Side-chain edits to a minibinder for a Bacillus DUF4937 domain-containing protein

Target sequence: MLIKKIVCETDVANAEVFAQAQSRWGALSRVNGFVKQAGGWRKNADGLFIAEIISVWENRQAYDHFMENEHDRIYEENEQKAAILSIEVMLYEEDEPFIHGLLHHPDIRYEPDWTVVRT

Starting minibinder, 64 residues: MRIRIIMPINGKTVEIEAEDPEEFKRWIKEQAEKNGISEEELIYYVAKAVPSEFKEIIRELGLQ

This is the structural model for those sequences.
Amino acid sequence: MLIKKIVCETDVANAEVFAQAQSRWGALSRVNGFVKQAGGWRKNADGLFIAEIISVWENRQAYDHFMENEHDRIYEENEQKAAILSIEVMLYEEDEPFIHGLLHHPDIRYEPDWTVVRT
Amino acid sequence: MRIRIIMPINGKTVEIEAEDPEEFKRWIKEQAEKNGISEEELIYYVAKAVPSEFKEIIRELGLQ
Repeated sequence: MLIKKIVCETDVANAEVFAQAQSRWGALSRVNGFVKQAGGWRKNADGLFIAEIISVWENRQAYDHFMENEHDRIYEENEQKAAILSIEVMLYEEDEPFIHGLLHHPDIRYEPDWTVVRT
Repeated sequence: MRIRIIMPINGKTVEIEAEDPEEFKRWIKEQAEKNGISEEELIYYVAKAVPSEFKEIIRELGLQ
């Protein structure tokens, strides 16, 4: 399966705005080849607000098709956030037995509104 | 804002890290040469990884 991992640093003033934008991804549930998405805030002591999001796709081809054909329609309202201090994007493949651990990491305080599951 | 992208292209790990459009363009050139792929091909893969808030940078590189 294809994994997209996103790590965002936000400042304290903009964390709620980020969270609200991240909660608006429900349309993914009907995208062909989408499997699930979850995310939340990393538990650390350095005082930064660090969001982690994991998106799971059946394969790279389904993800690429989404990015070419459907992405802009869903992202239009959500992508104009000037509040992010840094962003890291990782794309990699992972076997199904390991997906559960990626979506249930003990260091993450999950936001229920960020969870999307295919219909 | 700082951006970092890590992804496999043709079995090689490509990593790009930049704070501004000029640094981003430099990393594209260096990674394309290092991995033996065209800048256009690398930009194609990067566009599918980059969040849309970097759309202006991608447009300057010819993806939009």

The site had two parts. Target strand Leu85 to Leu91 paired with the binder's first strand through backbone hydrogen bonds. Beside it, a helical stretch of the target presented Tyr63 and Met67 among the acidic Asp64, Glu68 and Asp72, facing the binder's second and third helices. Every structure and binding verdict here came from computation, not experiment. Each design was made from the best one so far, called the working design.

1. R4L changed binder Arg4, in the first strand, which paired with the backbone of target Ile87 and Val89 and formed a salt bridge with Glu88. The predicted verdict was a loss. The edited binder could not be placed reliably, so its contacts were unknown. Leucine cannot form a salt bridge, and that charge pair may have helped align the strands.

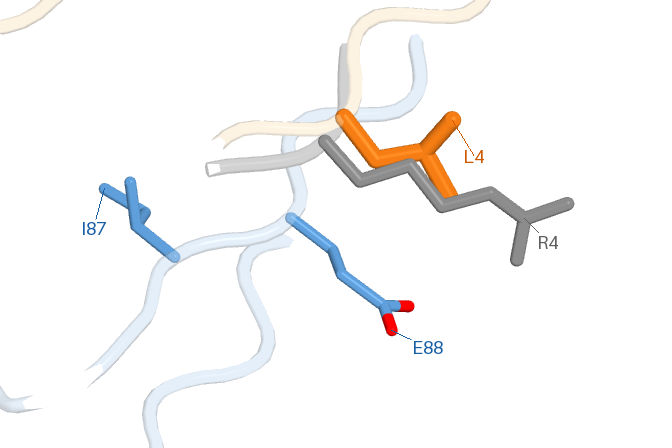
R4L beside target Ile87 and Glu88, with the old side chain gray, the new one orange and target residues blue. The close-ups each come from a single predicted structure, whose polar contacts are dashed; the text follows the consensus of the predictions, so the two can differ.

2. K48L replaced binder Lys48, in the second helix, which lay against target Met67, formed salt bridges with Asp64 and Glu68, and hydrogen-bonded through its backbone to Tyr63. Scoring suggested far better binding. Leu48 rested against Met67 and Glu68, and the backbone of binder Pro8 gained a hydrogen bond to target Arg60. Despite the surrounding acids, this spot apparently rewarded nonpolar packing, perhaps because partly burying lysine cost more than its salt bridges returned. K48L entered the working design.

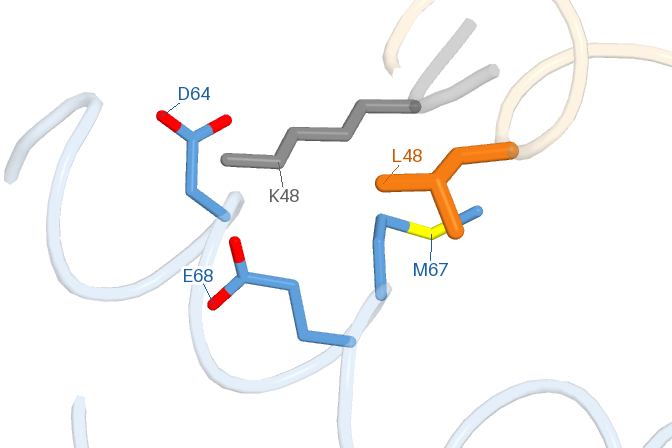
K48L with target Asp64, Met67 and Glu68.

3. I3L altered binder Ile3, a first-strand residue that leaned on target Ile87. Carrying it, the binder was predicted to bind about as well as the working design. Leu3 only grazed Ile87, while binder Leu48 recovered the backbone hydrogen bond to target Tyr63. Close packing at position 3 seemed to matter little. The edit was set aside.

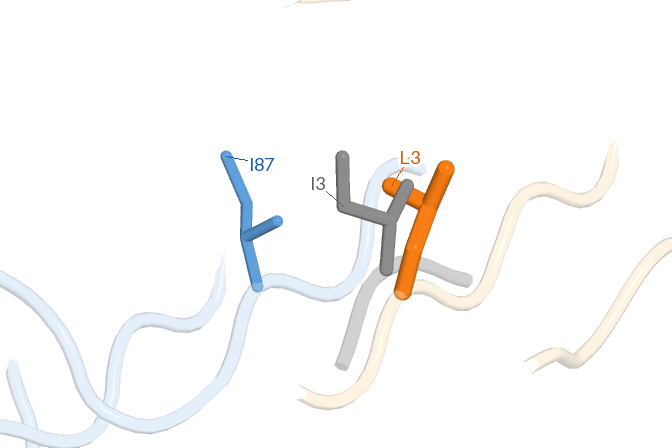
I3L next to target Ile87.

4. I3T put a smaller, polar side chain where binder Ile3 met target Ile87. The computed verdict was neutral. Thr3 kept that contact, binder Met1 settled against target Ser86 and Ile87, and the bond from binder Leu48 to target Tyr63 returned. Binder Arg2, however, lost its backbone pairing with target Leu85. Threonine suits strands, as isoleucine does, which may explain the tolerance. The working design stood.

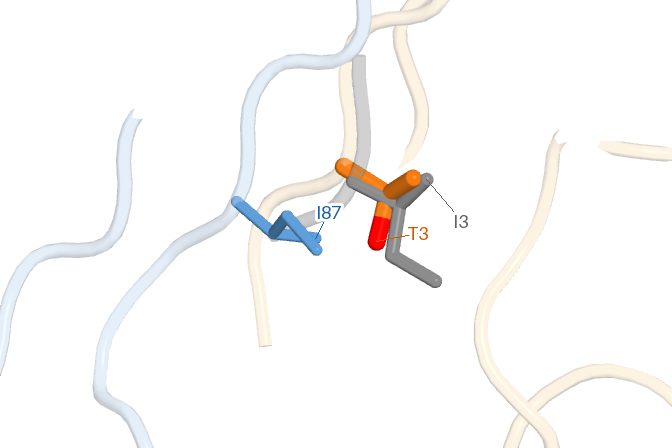
I3T next to target Ile87.

5. S52R lengthened binder Ser52, which sat in the third helix against target Tyr75. Scoring suggested essentially unchanged binding. Arg52 spread across target Asp72, Tyr75 and Glu76, forming a salt bridge with the last. Hydrogen bonds also appeared from binder Leu48 to target Tyr63 and from binder Lys55 to the backbone of target Met67. The cost of ordering and desolvating arginine may have cancelled these additions, and the edit was not kept.

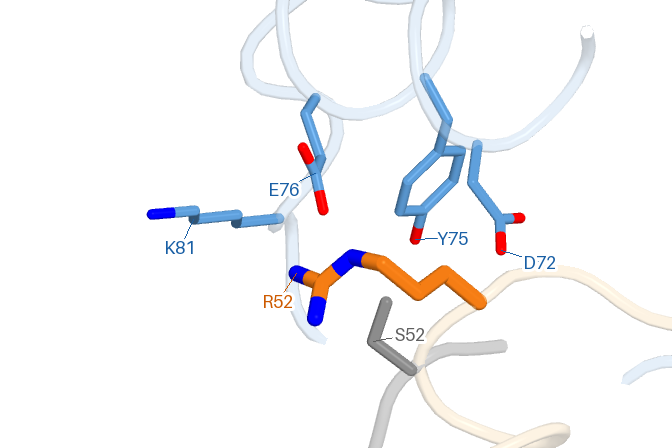
S52R with target Asp72, Tyr75, Glu76 and Lys81.

6. Y44K and I58L came together. Binder Tyr44, in the second helix, touched and hydrogen-bonded to target Glu68; Ile58, in the third, had no lasting target contact. With both edits, predicted binding was impaired relative to the working design. Neither new residue engaged the target, although lysine's charge complemented Glu68. Binder Ser52 gained contacts with target His71 and Asp72, but binder Leu48 and Pro51 lost their packing against target Met67 and Ile87, respectively. Losing tyrosine was a plausible cause, though the edits were not separated. Both were dropped.

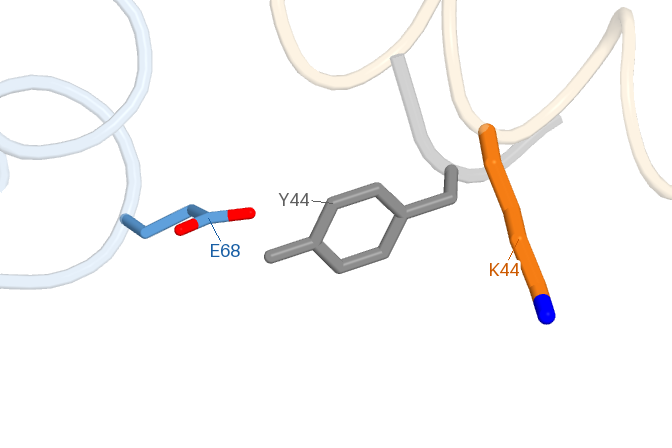
Y44K near target Glu68.

7. I3L was combined with K55R. Binder Ile3 lay against target Ile87, while Lys55, in the third helix, scarcely reached target Asp72. The predicted verdict was a gain. Arg55 formed a salt bridge with Asp72, Leu3 brushed Ile87, and binder Leu48 again bonded to target Tyr63. Because I3L alone had been neutral and had also restored that bond, K55R probably supplied the improvement, its broad guanidinium group meeting the carboxylate more readily than lysine's amine. Both edits joined the working design.

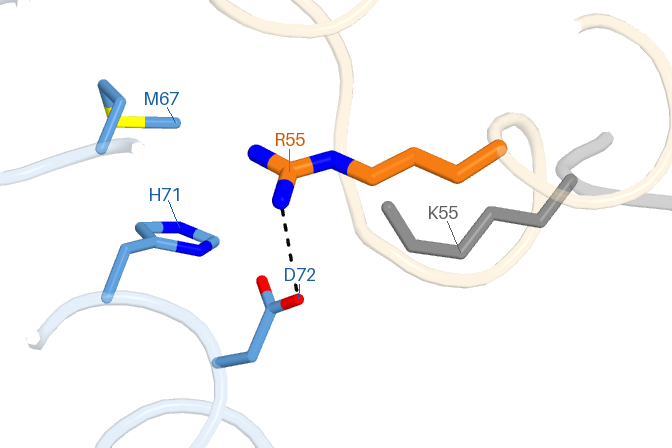
K55R with target Met67, His71 and Asp72.

8. L48N and A49E changed neighbors in the binder's second helix. Leu48 had covered target Asp64, Met67 and Glu68 and bonded to Tyr63; Ala49 had lightly touched target Lys4, Tyr63 and Val89. Scoring the pair suggested far poorer binding. Asn48 retained only Met67, while Glu49 formed a salt bridge with Lys4, hydrogen-bonded to Tyr63 and pressed on Val89. Binder Pro8 and Tyr44 lost their hydrogen bonds to target Arg60 and Glu68. The new polar contacts probably could not repay lost packing and a partly buried charge, but neither edit could be blamed alone. Neither was kept.

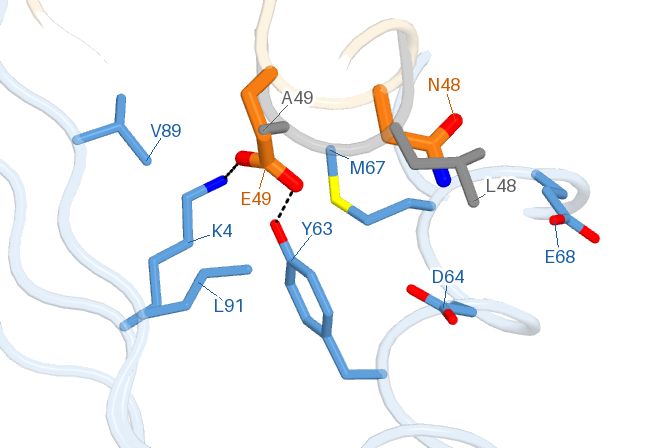
L48N and A49E among target Lys4, Tyr63, Asp64, Met67, Glu68, Val89 and Leu91.

9. I5V and I9V each trimmed a methyl group from the binder's first strand. Ile5 had skimmed target Val89, and Ile9 had no persistent target contact. Carrying both, the binder was improved in predicted binding over the working design. Val5 still skimmed Val89 and Val9 stayed clear, so the contacts did not explain the gain or show which edit mattered. Both were carried forward.

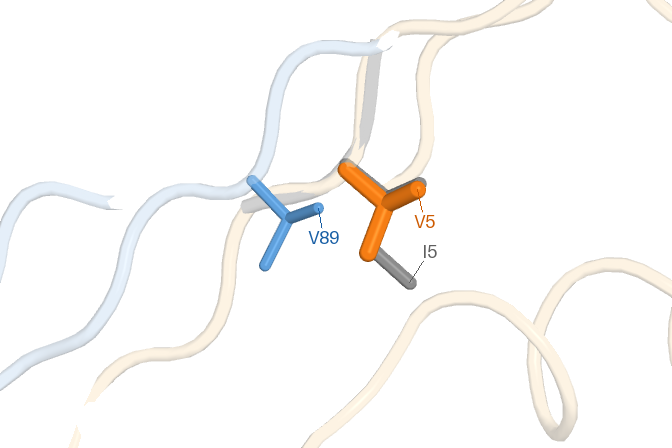
I5V beside target Val89.

10. M7L and G62A changed binder Met7, which lay in the first strand against target Leu91, and Gly62, a third-helix residue outside the interface. The computed verdict was a loss. Leu7 still met Leu91, and Ala62 made no lasting contact, leaving no evident cause at the interface. Branching at position 7 may have fitted less well, or the helix end may have needed glycine's flexibility. The pair was discarded.

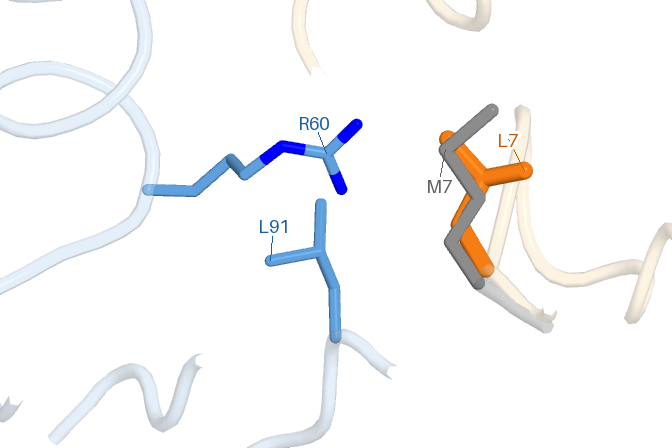
M7L with target Arg60 and Leu91.

11. M7I and P8A altered adjacent binder strand residues that both rested on target Leu91; the Pro8 backbone also hydrogen-bonded to target Arg60. Scoring suggested much poorer binding. Ile7 stayed against Leu91, but Ala8 had only glancing contact with Arg60 and Leu91, and binder Leu48 came away from target Glu68. Proline's ring may have provided both packing and the backbone shape for that bond, although branching at position 7 could again have contributed. The working design stood.

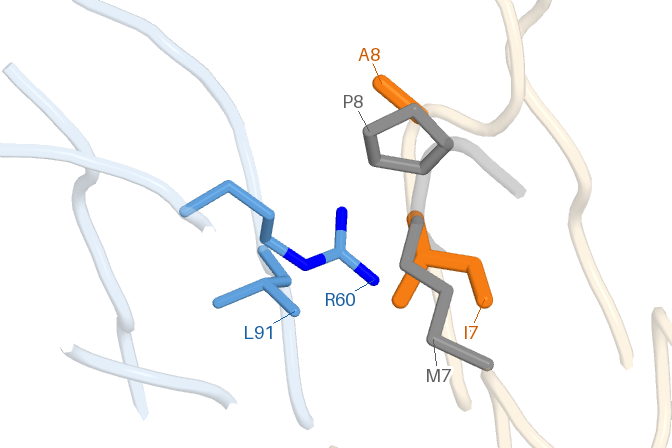
P8A and M7I with target Arg60 and Leu91.

12. L61I changed binder Leu61, a third-helix residue with no sustained target contact. With this edit, modelled binding fell below that of the working design. Ile61 also stayed off the target, but binder Arg55 lost a hydrogen bond it had been making to the backbone of target Met67. Isoleucine suits helices less well than leucine and may have shifted this one. Leu61 was retained.

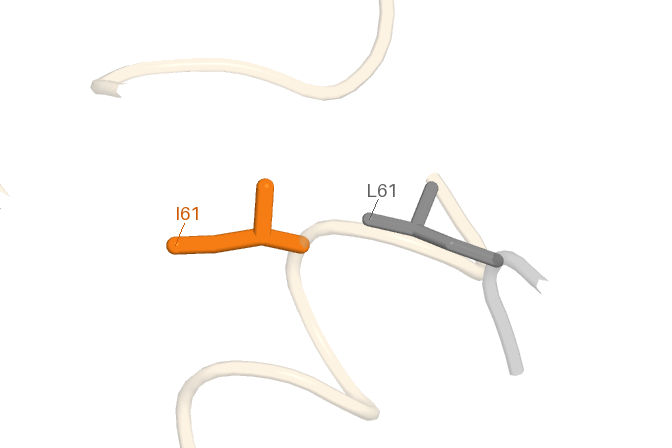
L61I, with the old binder laid onto the new pose and no target residue close enough to draw.

13. F54H replaced binder Phe54, in the third helix, whose ring lay across target Ile84 and Ile87. The predicted verdict was a loss. His54 held no steady contact with the target, although binder Met1 gained one with Ile87. The smaller, more polar ring was probably a poor partner for this hydrophobic patch. Phe54 stayed.

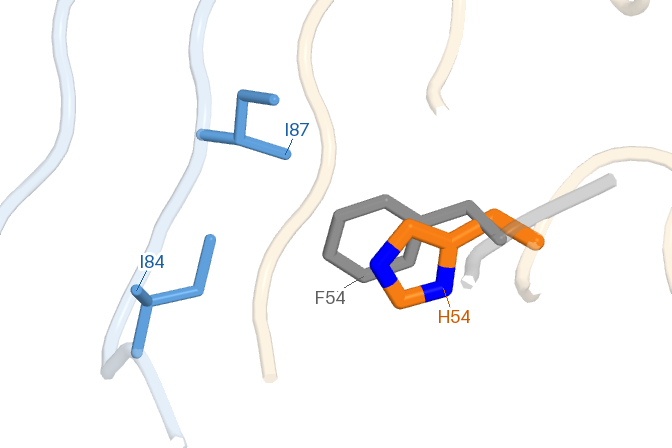
F54H with target Ile84 and Ile87.

14. Y44E placed an acid where binder Tyr44 hydrogen-bonded to target Glu68. Scoring suggested far poorer binding. Glu44 did not engage the target, and binder Arg55 lost its bond to the backbone of target Met67. The edit removed a hydrogen-bond donor and probably added repulsion from the acidic helix. It was dropped.

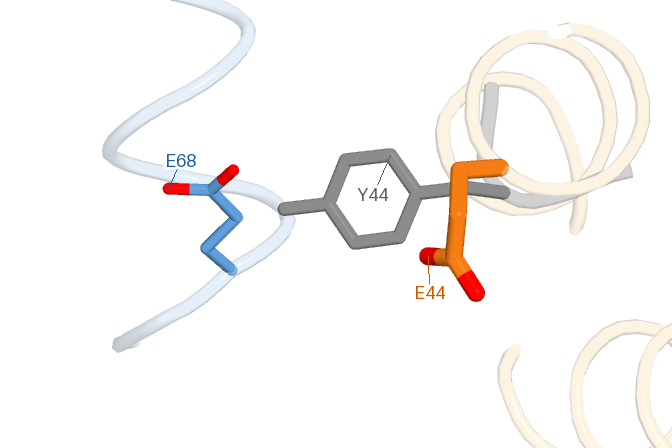
Y44E near target Glu68.

15. A49Y and F54I enlarged binder Ala49, whose backbone hydrogen-bonded to target Lys4, and shrank binder Phe54, which covered target Ile84 and Ile87. Carrying both, the binder was predicted to be greatly impaired relative to the working design. No dependable bound arrangement emerged, so any explanation was tentative. Tyrosine may have crowded a tight space while isoleucine left the hydrophobic patch less covered. Neither edit was kept.

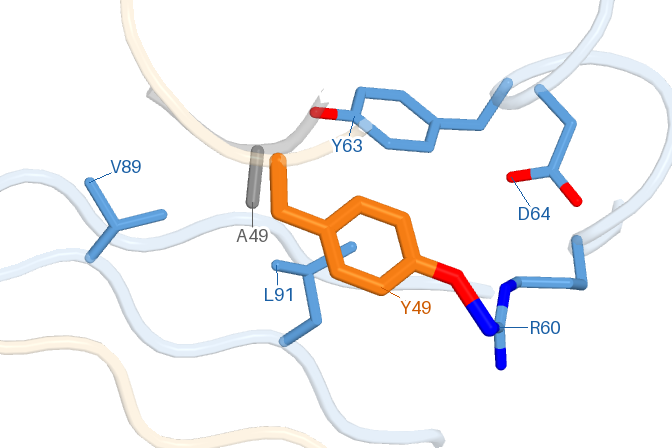
A49Y with target Arg60, Tyr63, Asp64, Val89 and Leu91.

16. Y44H substituted another aromatic ring for binder Tyr44, the hydrogen-bond partner of target Glu68. The computed verdict was a loss. His44 only just reached Glu68, without the bond. Histidine can donate a hydrogen bond but is shorter; together with the lysine and glutamate designs, this suggested a need for tyrosine's rigid reach and terminal hydroxyl. Tyr44 remained.

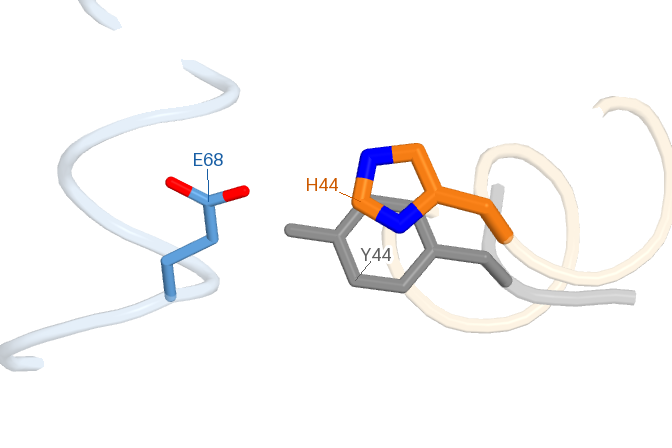
Y44H near target Glu68.

17. R2I and E53K changed binder Arg2, whose backbone paired with target Leu85 and Ile87, and binder Glu53, which grazed target Tyr75 from the third helix. Scoring suggested poorer binding. Ile2 preserved the strand pairing, and Lys53 had no stable target contact. These small differences did not account for the result, and both edits were set aside.

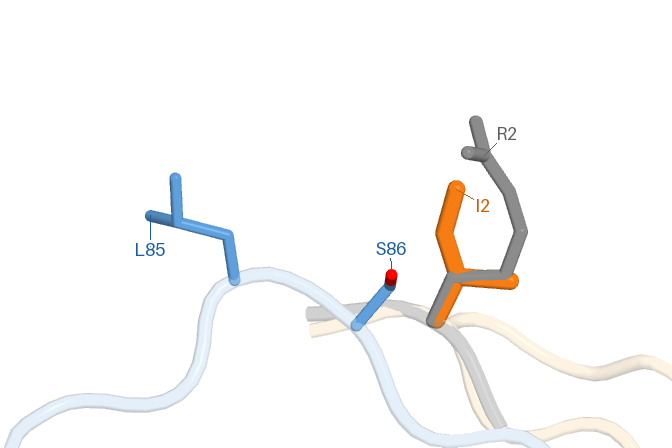
R2I beside target Leu85 and Ser86.

18. V5A shortened binder Val5, which lightly touched target Val89 from the first strand. With alanine there, the binder was expected to bind far less well than the working design. Ala5 kept the faint contact, and binder Glu53 gained one with target Lys81, so the interface offered no clear explanation. Unlike isoleucine and valine, alanine has little preference for strands and may have left the binder's core underfilled. Val5 was retained.

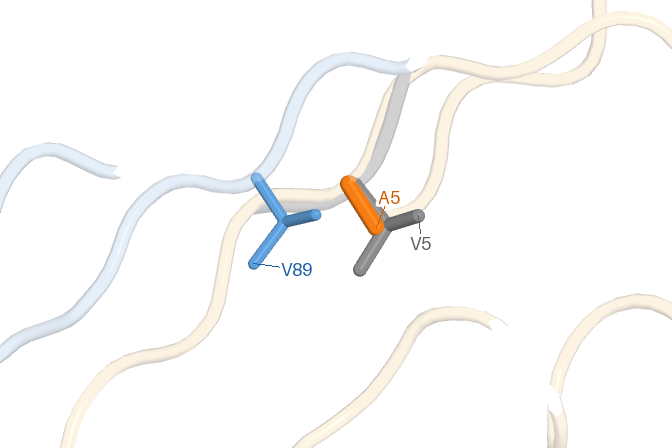
V5A beside target Val89.

The best overall was design 9, which carried I3L, I5V, I9V, K48L and K55R. Its interface was modelled with confidence, and it was predicted to bind far better than the start.

Final sequence: MRLRVIMPVNGKTVEIEAEDPEEFKRWIKEQAEKNGISEEELIYYVALAVPSEFREIIRELGLQ

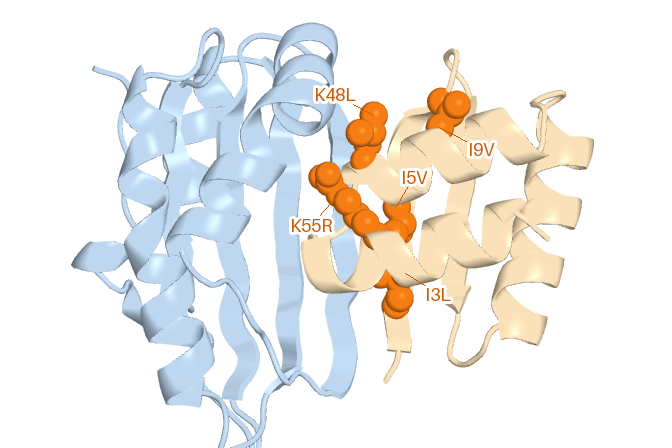
The whole final complex, with the target pale blue, the binder pale orange and side chains that differ from the start as orange spheres.

The predictions favored a binder strand paired with target Leu85 to Leu91 through the backbones of Arg2, Arg4 and Ile6. Along that binder strand, they favored arginine at position 4 for target Glu88, a branched hydrophobic residue such as valine at 5, and probably Met7 and Pro8 near target Leu91 and Arg60, though those two were edited only in combinations. Binder position 3 tolerated isoleucine, leucine or threonine.

On the binder's helices, they favored leucine at 48 against target Met67 and Glu68, tyrosine at 44 to reach Glu68, phenylalanine at 54 over Ile84 and Ile87, and arginine at 55 for Asp72. Paired edits also hinted that binder position 49 should stay small. They disfavored an acid or a shorter ring at 44, histidine at 54, leucine at 4 and alanine at 5, and even a conservative edit off the interface, at 61, carried a cost. Extra salt bridges alone did not ensure better predicted binding: the largest gain came from placing a hydrophobic side chain against the target's acidic helix.